# Nanobody mutations against an XRE-family HTH domain

The target is the XRE-family HTH domain of a DNA-binding transcriptional regulator from Eubacteriales.

Target sequence: MVREELAKRLKYYREKNGMTVYEVGEAVGKSGKTISAWEVGRGQPDADMLILLCKLYHVRSIADLYGESTPALTSDELSFLEIYRSLNSDGRSKLLERGKELQELGYVKGDIEKMA

Starting nanobody, numbered sequentially rather than by an antibody scheme: QVQLVESGGGLVQPGGSLRLSCAASRSIEDLLRVGWYRQAPGKERESVASHLLNTIIEYADSVKGRFTISRDNAKNTVYLQMNSLKPEDTAVYYCTTYDLDRGRASWGQGTQVTVSS

Predicted complex (target, then binder):
């Protein structure tokens, strides 16, 4: 069940961050017993509380908290993002235009070409 | 470390009102939580009201509709307006904060609220 899976991940992230249930309780305005209950599937945080827990546990999003995130970016993808983010709006538009041109010219992945 | 000083407690009859104040030694803007806990004799501390991420307000079920948390960021002050007080509201009330950047909570010394006829 989604509640049982959330419970396991809440405990995992609390322990990963080196926090006791009492410390988490102080951070989000709950008792340590409430935190413990969530971690064994006896209730669950509402959406507002999940947002706070993501911030407290340094988790990017609620999707990451549930383990349903998109795959991590490769090193090549990260390098591309660094270049993209360094460009102004005009530069980003030109980069996009060039990308579309490459697609039209056939520089696209194929099932056979992707076997490496 | 932020210091928190509560005031406004006292003795009041059932049905009465009190307004608690908490003066903070630093800005209370951008804290993960600013709120109030209480501890009755022989009981564990419990959260009463929280102001989370400056926008989300939560209350314990036992005080919903009767208590109101508010804040004045310019004065670094947090308030708890307590109306329709009941004997079971008798407790020491603590102002608390949590600063995500410091990774720890801060607590005031507490102010006694006693509700009795």
């Amino acid at each position: 069940m989604v509640r049982e899976e959330l419970a396991k991940r809440l405990k995992y992230y609390r322990e990963k961050n080196g926090m006791t249930v009492y410390e988490v309780g102080e951070a989000v305005g709950k008792s340590g017993k409430t935190i413990s209950a969530w971690e064994v599937g006896r209730g669950q945080p509402d959406a507002d509380m999940l947002i706070l827990l993501c911030k407290l546990y340094h988790v990017r999003s609620i999707a990451d908290l549930y383990g349903e995130s998109t795959p991590a970016l490769t090193s090549d993808e990260l390098s591309f993002l660094e270049i993209y983010r360094s460009l102004n709006s005009d530069g980003r538009s030109k980069l996009l235009e060039r990308g579309k041109e490459l697609q039209e010219l056939g520089y696209v992945k194929g099932d056979i070409e992707k076997m490496a | 470390q932020v210091q928190l000083v509560e005031s406004g407690g006292g003795l009041v009859q059932p049905g009465g009102s009190l307004r608690l104040s908490c003066a903070a030694s630093r800005s209370i803007e951008d804290l993960l939580r600013v709120g109030w806990y209480r501890q009755a004799p022989g009981k564990e501390r419990e959260s009463v009201a929280s102001h989370l991420l400056n926008t989300i307000i939560e209350y314990a079920d036992s005080v919903k509709g009767r208590f109101t948390i508010s804040r004045d960021n310019a004065k670094n002050t947090v308030y708890l307006q307590m109306n329709s007080l009941k004997p079971e509201d008798t407790a020491v009330y603590y102002c608390t904060t949590y600063d995500l950047d410091r990774g720890r909570a801060s607590w005031g010394q507490g102010t006694q609220v006693t509700v009795s006829s």

All the structures and binding outcomes here are computed, not measured.

## Round 1: leucine 32 to phenylalanine, glutamate 58 to aspartate, tyrosine 98 to tryptophan, glycine 103 to arginine

Binder Leu32 (CDR1) and Tyr98 (CDR3) rest on target Ala27 and Leu56. Binder Glu58 (CDR2) pairs with target Lys30 but lies near target Asp46, while Gly103 (CDR3) has no steady partner. Once these mutations are adopted, the binder is predicted to bind more tightly, and this becomes the working design.

Phe32 now touches target Ala27, Val28 and Leu52, and Trp98 covers target Met19, Glu26 and Ala27. Asp58 keeps the salt bridge without the nearby like charge, and Arg103 hydrogen-bonds to the target's His58 and Leu56 backbone. Broader packing, less repulsion and new hydrogen bonds may all contribute.

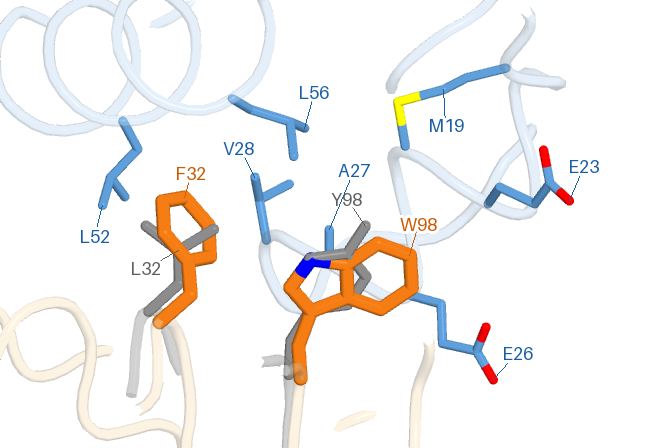
Tyrosine 98 to tryptophan and leucine 32 to phenylalanine (old gray, new orange), with target Met19, Ala27 and Leu52 in blue. Throughout, dashed lines are the polar contacts of just the one model drawn; the text goes by what most predictions agree on, which may be fewer bonds.

## Round 2: arginine 33 to aspartate, aspartate 58 to arginine

Binder Arg33 (CDR1) hydrogen-bonds to the backbone of target Glu26 and Ala27, and Asp58 pairs with target Lys30. The modelled interaction loses much of its strength against the working design.

No reliable pose emerges. Both charge reversals look unfavorable, putting an acid by the carbonyls at a helix end and an arginine by a lysine.

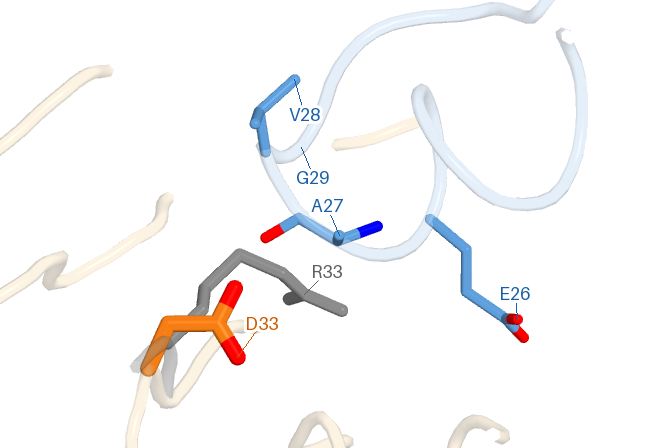
Arginine 33 to aspartate, overlaid on the earlier pose, near target Glu26 and Ala27.

## Round 3: phenylalanine 32 to tyrosine, arginine 33 to methionine, serine 50 to glutamine

Binder Phe32 and Arg33 meet the target around Ala27 and Val28, and Ser50 (CDR2) grazes target Gly29. Predicted binding goes down sharply.

The variant cannot be placed confidently. Methionine cannot supply arginine's side-chain hydrogen bonds, which is one plausible cause.

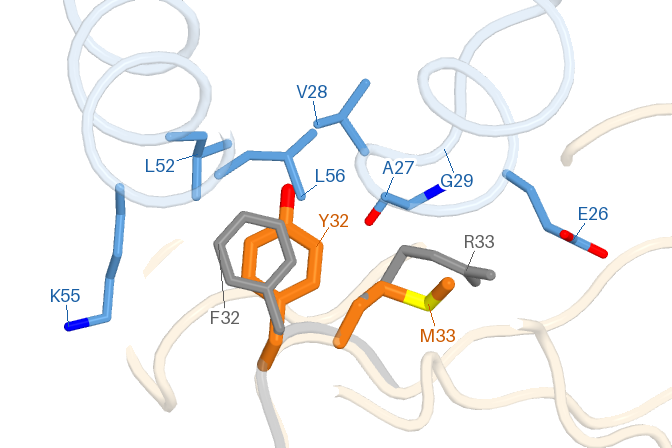
Phenylalanine 32 to tyrosine and arginine 33 to methionine, overlaid on the earlier pose, near target Ala27 and Val28.

## Round 4: arginine 33 to serine, leucine 53 to threonine, isoleucine 56 to valine

Binder Arg33 holds the target backbone. In CDR2, Leu53 touches target Leu52 and Lys55, and Ile56 touches target Asp48 and Leu52. With these mutations, the binder is expected to bind far more loosely.

Its position is uncertain, and the shorter side chains may fail to reach their partners.

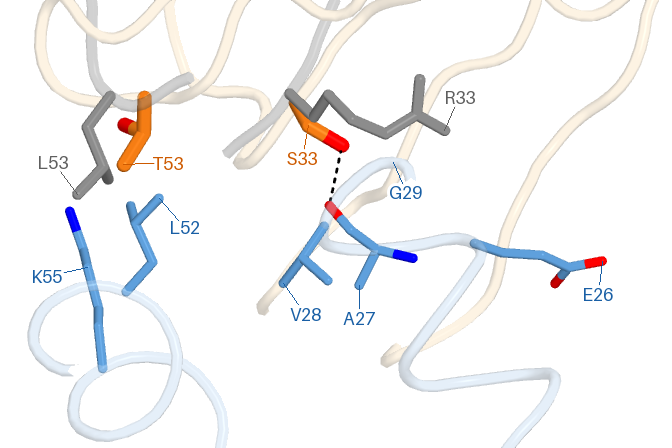
Arginine 33 to serine and leucine 53 to threonine, with target Ala27, Leu52 and Lys55.

## Round 5: arginine 33 to asparagine, isoleucine 56 to asparagine

Binder Arg33 bonds to one target helix, while Ile56 leans on another at target Asp48 and Leu52. The computed interaction is much weaker than the working design's.

There is no dependable pose. Asparagine probably lacks both arginine's reach and isoleucine's nonpolar surface.

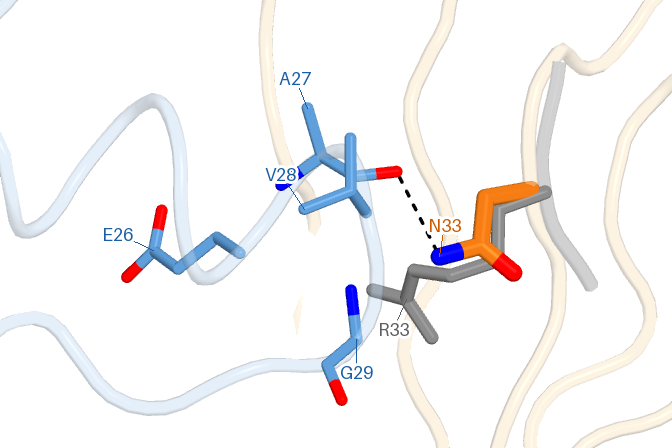
Arginine 33 to asparagine, beside target Glu26 and Ala27.

## Round 6: arginine 33 to leucine, leucine 52 to proline, aspartate 58 to asparagine

Binder Leu52 (CDR2) sits against target Val28 and Leu52, while binder Arg33 and Asp58 supply polar contacts. Predicted binding falls steeply.

No convincing complex forms. The mutations remove hydrogen-bond donors and the charge facing target Lys30, and proline may distort CDR2.

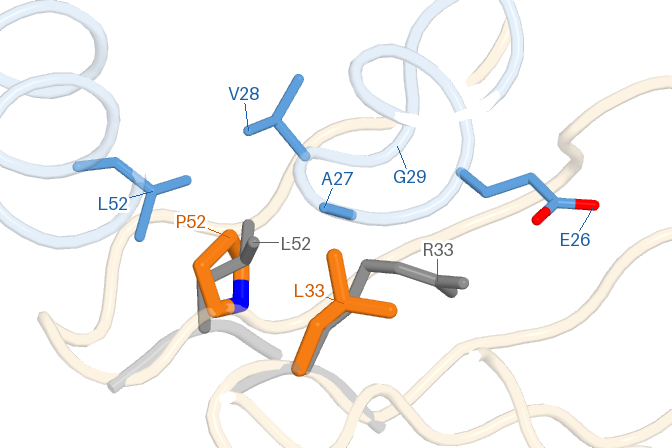
Arginine 33 to leucine and leucine 52 to proline, with target Val28 and Leu52.

## Round 7: phenylalanine 32 to valine, arginine 103 to tyrosine

Binder Phe32 covers target Ala27, Val28 and Leu52, and Arg103 bonds to target Leu56 and His58. Once mutated, the binder is predicted to hold on much more loosely.

The pose becomes unreliable even with binder Arg33 intact. Valine may underfill the patch, or tyrosine may miss arginine's partners.

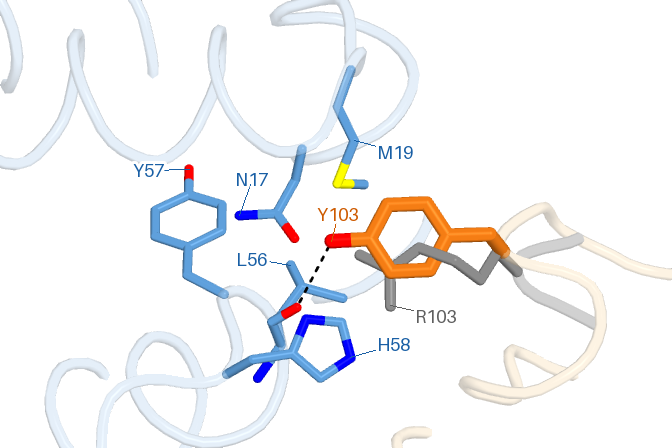
Arginine 103 to tyrosine, near target Asn17, Leu56 and His58.

## Round 8: phenylalanine 32 to tryptophan, arginine 33 to glutamine, leucine 100 to tyrosine

Binder Phe32 and Arg33 meet target Ala27 and Val28, and Leu100 (CDR3) touches target Leu56. The modelled interaction loses a great deal of strength.

Without a trustworthy pose, crowding by the larger rings and glutamine's shorter reach are only guesses.

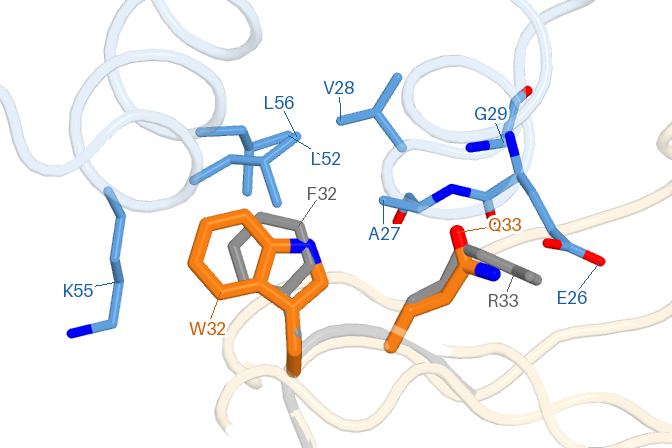
Phenylalanine 32 to tryptophan and arginine 33 to glutamine, overlaid on the earlier pose, near target Ala27 and Leu52.

## Round 9: isoleucine 56 to alanine, leucine 100 to arginine

Binder Ile56 lies against target Asp48 and Leu52, and Leu100 against target Leu56. Predicted binding goes down.

Arg100 hydrogen-bonds to the target's Lys55 backbone and touches its His58, but Ala56 only brushes target Leu52, and binder Phe32 loses target Val28. The lost packing seems to outweigh the polar gains.

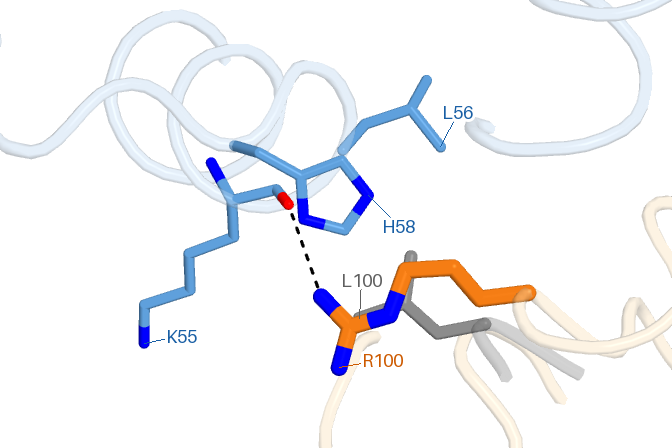
Leucine 100 to arginine, with target Lys55, Leu56 and His58.

## Round 10: phenylalanine 32 to isoleucine, leucine 52 to arginine, leucine 53 to proline

All three binder residues touch target Leu52. With the mutations in place, the binder is expected to bind far more loosely.

It finds no reliable placement. A charge against this nonpolar patch is probably costly, though the lost ring or the proline could also matter.

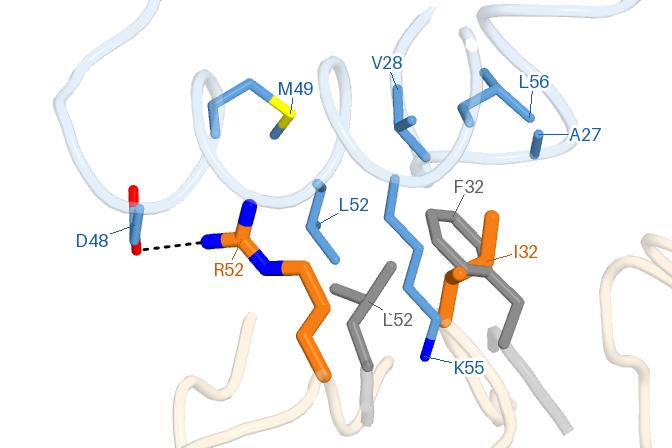
Phenylalanine 32 to isoleucine and leucine 52 to arginine, near target Val28 and Leu52.

## Round 11: phenylalanine 32 to isoleucine, arginine 33 to lysine, leucine 52 to glycine, aspartate 58 to glutamate

Binder Phe32, Arg33 and Leu52 surround target Val28, and Asp58 pairs with target Lys30. The computed interaction weakens greatly against the working design.

The pose is unresolved. Charges are conserved, so lost packing or altered side-chain geometry is the likelier cause.

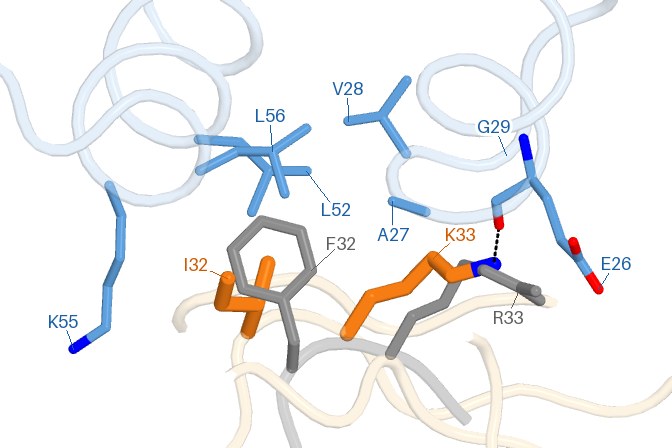
Phenylalanine 32 to isoleucine and arginine 33 to lysine, with target Ala27 and Val28.

## Round 12: leucine 52 to phenylalanine, threonine 55 to glycine

Binder Leu52 touches target Val28 and Leu52, while Thr55 (CDR2) has no lasting contact. Predicted binding goes up, making this the working design.

Phe52 keeps the same partners and Gly55 stays free, while binder Leu53 loses its contacts. The ring may fill the patch better, or glycine may relax the loop; the contacts alone don't explain the gain.

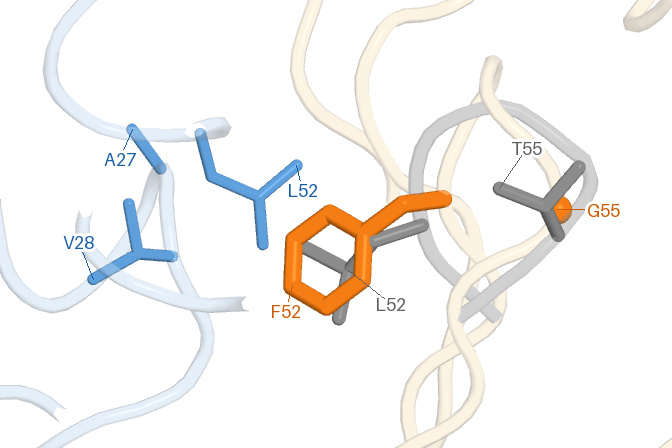
Leucine 52 to phenylalanine and threonine 55 to glycine, with target Val28 and Leu52.

## Round 13: phenylalanine 32 to glutamine, serine 50 to alanine, leucine 100 to arginine, alanine 105 to valine

Binder Phe32 now touches target Ala27, Leu52 and Lys55, and Leu100 touches target Leu56. Binder Ser50 and Ala105 (CDR3) graze target Gly29 and Glu26, respectively. Once mutated, the binder is predicted to bind much more loosely.

No clear pose remains. Arg100 allowed one in round 9, so suspicion leans toward polar glutamine on the hydrophobic patch.

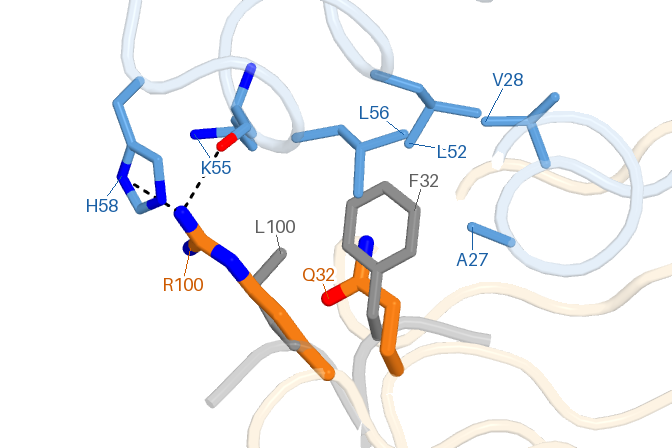
Phenylalanine 32 to glutamine and leucine 100 to arginine, near target Ala27 and Leu56.

## Round 14: leucine 53 to valine, asparagine 54 to glycine, aspartate 101 to glutamate

Binder Leu53 and Asp101 (CDR3) lack steady contacts, and Asn54 (CDR2) skims target Ile51, Leu52 and Lys55. The modelled interaction gains strength, and the variant becomes the working design.

Val53 meets target Lys55 and binder Trp98 reaches target Leu56, while Gly54 and Glu101 have no steady partners. Another glycine may help CDR2 settle, but no mutation is tested alone.

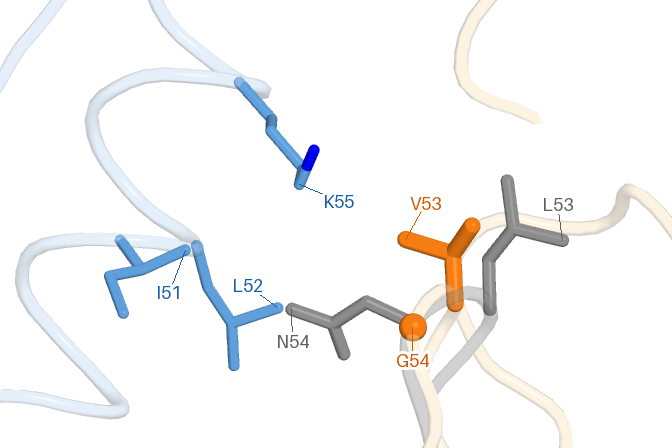
Leucine 53 to valine and asparagine 54 to glycine, with target Ile51, Leu52 and Lys55.

## Round 15: serine 50 to tyrosine, phenylalanine 52 to leucine, alanine 105 to methionine

Binder Ser50 has no steady contact, Phe52 covers target Val28 and Leu52, and Ala105 touches target Glu26. Predicted binding drops sharply.

The placement is uncertain. Leucine served at binder position 52 earlier, so added bulk at 50 or 105 is the stronger suspect.

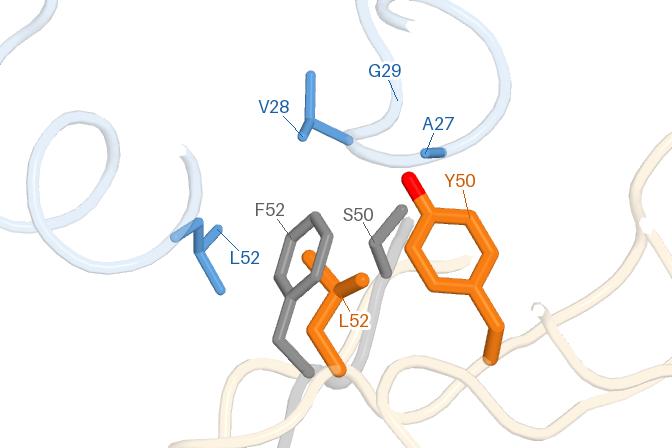
Phenylalanine 52 to leucine and serine 50 to tyrosine, near target Val28, Gly29 and Leu52.

## Round 16: arginine 33 to methionine, isoleucine 56 to threonine, aspartate 58 to histidine

Binder Arg33 bonds to the target backbone, Ile56 touches target Asp48, Ile51 and Leu52, and Asp58 pairs with target Lys30. With these mutations, the binder is expected to bind far more loosely.

No credible pose appears, probably because hydrogen bonding, packing and charge pairing suffer together.

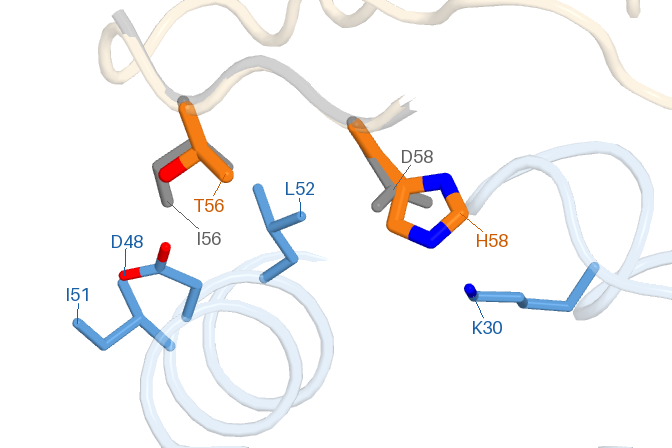
Isoleucine 56 to threonine and aspartate 58 to histidine, overlaid on the earlier pose, near target Lys30 and Asp48.

## Round 17: phenylalanine 32 to tyrosine, aspartate 58 to alanine, leucine 100 to phenylalanine, arginine 103 to lysine

Binder Phe32 covers target Ala27, Val28 and Leu52, Asp58 pairs with target Lys30, and Leu100 touches target Leu56. Binder Arg103 now bonds to the target's Asn17 backbone. The computed interaction loses much of its strength.

Yet Tyr32 adds target Lys55, Leu56 and a hydrogen bond to the target's Leu52 backbone. Phe100 adds target His58, and Lys103 keeps arginine's bond. Ala58 loses the salt bridge, the most visible cost, although burying tyrosine's hydroxyl could also hurt.

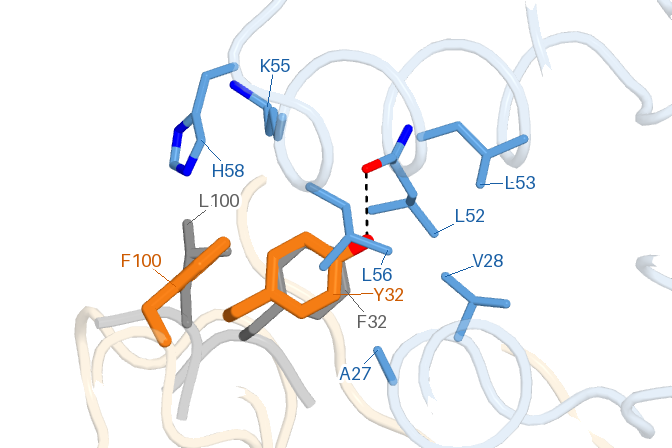
Phenylalanine 32 to tyrosine and leucine 100 to phenylalanine, with target Leu52, Leu56 and His58.

## The final design and what this target wants

The best design comes from round 14 and carries the mutations of rounds 1, 12 and 14. It is predicted to bind far better than the start, with moderate confidence in the modelled interface.

Final sequence: QVQLVESGGGLVQPGGSLRLSCAASRSIEDLFRVGWYRQAPGKERESVASHFVGGIIDYADSVKGRFTISRDNAKNTVYLQMNSLKPEDTAVYYCTTWDLERRRASWGQGTQVTVSS

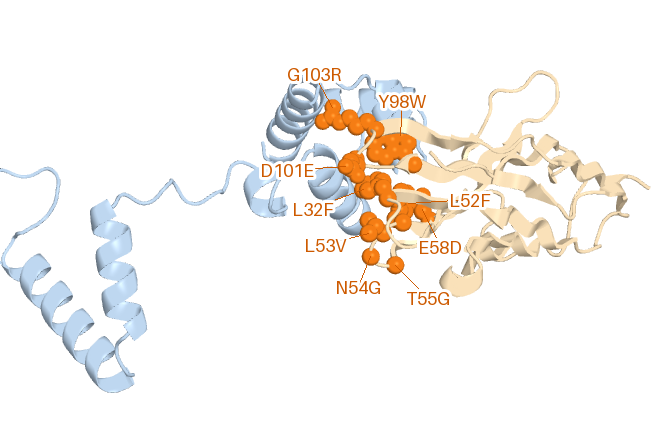
The final complex, target pale blue and binder pale orange, with side chains changed from the start as orange spheres.

The predictions favor aromatic packing by binder Phe32, Phe52 and Trp98 across target Ala27, Val28, Leu52 and Leu56, bordered by the binder's nonpolar Val53, Ile56 and Leu100. Around that patch, they favor binder Arg33 at the backbone of target Glu26 and Ala27, Asp58 opposite target Lys30, and a long hydrogen-bond donor at binder position 103. Glycines at binder positions 54 and 55 accompany gains.

They disfavor replacing binder Phe32 or Arg33, removing the acid at 58, shrinking 56, adding bulk at 50, and putting proline or positive charge into the CDR2 contact surface. Every round combines mutations, so each of these preferences is an inference.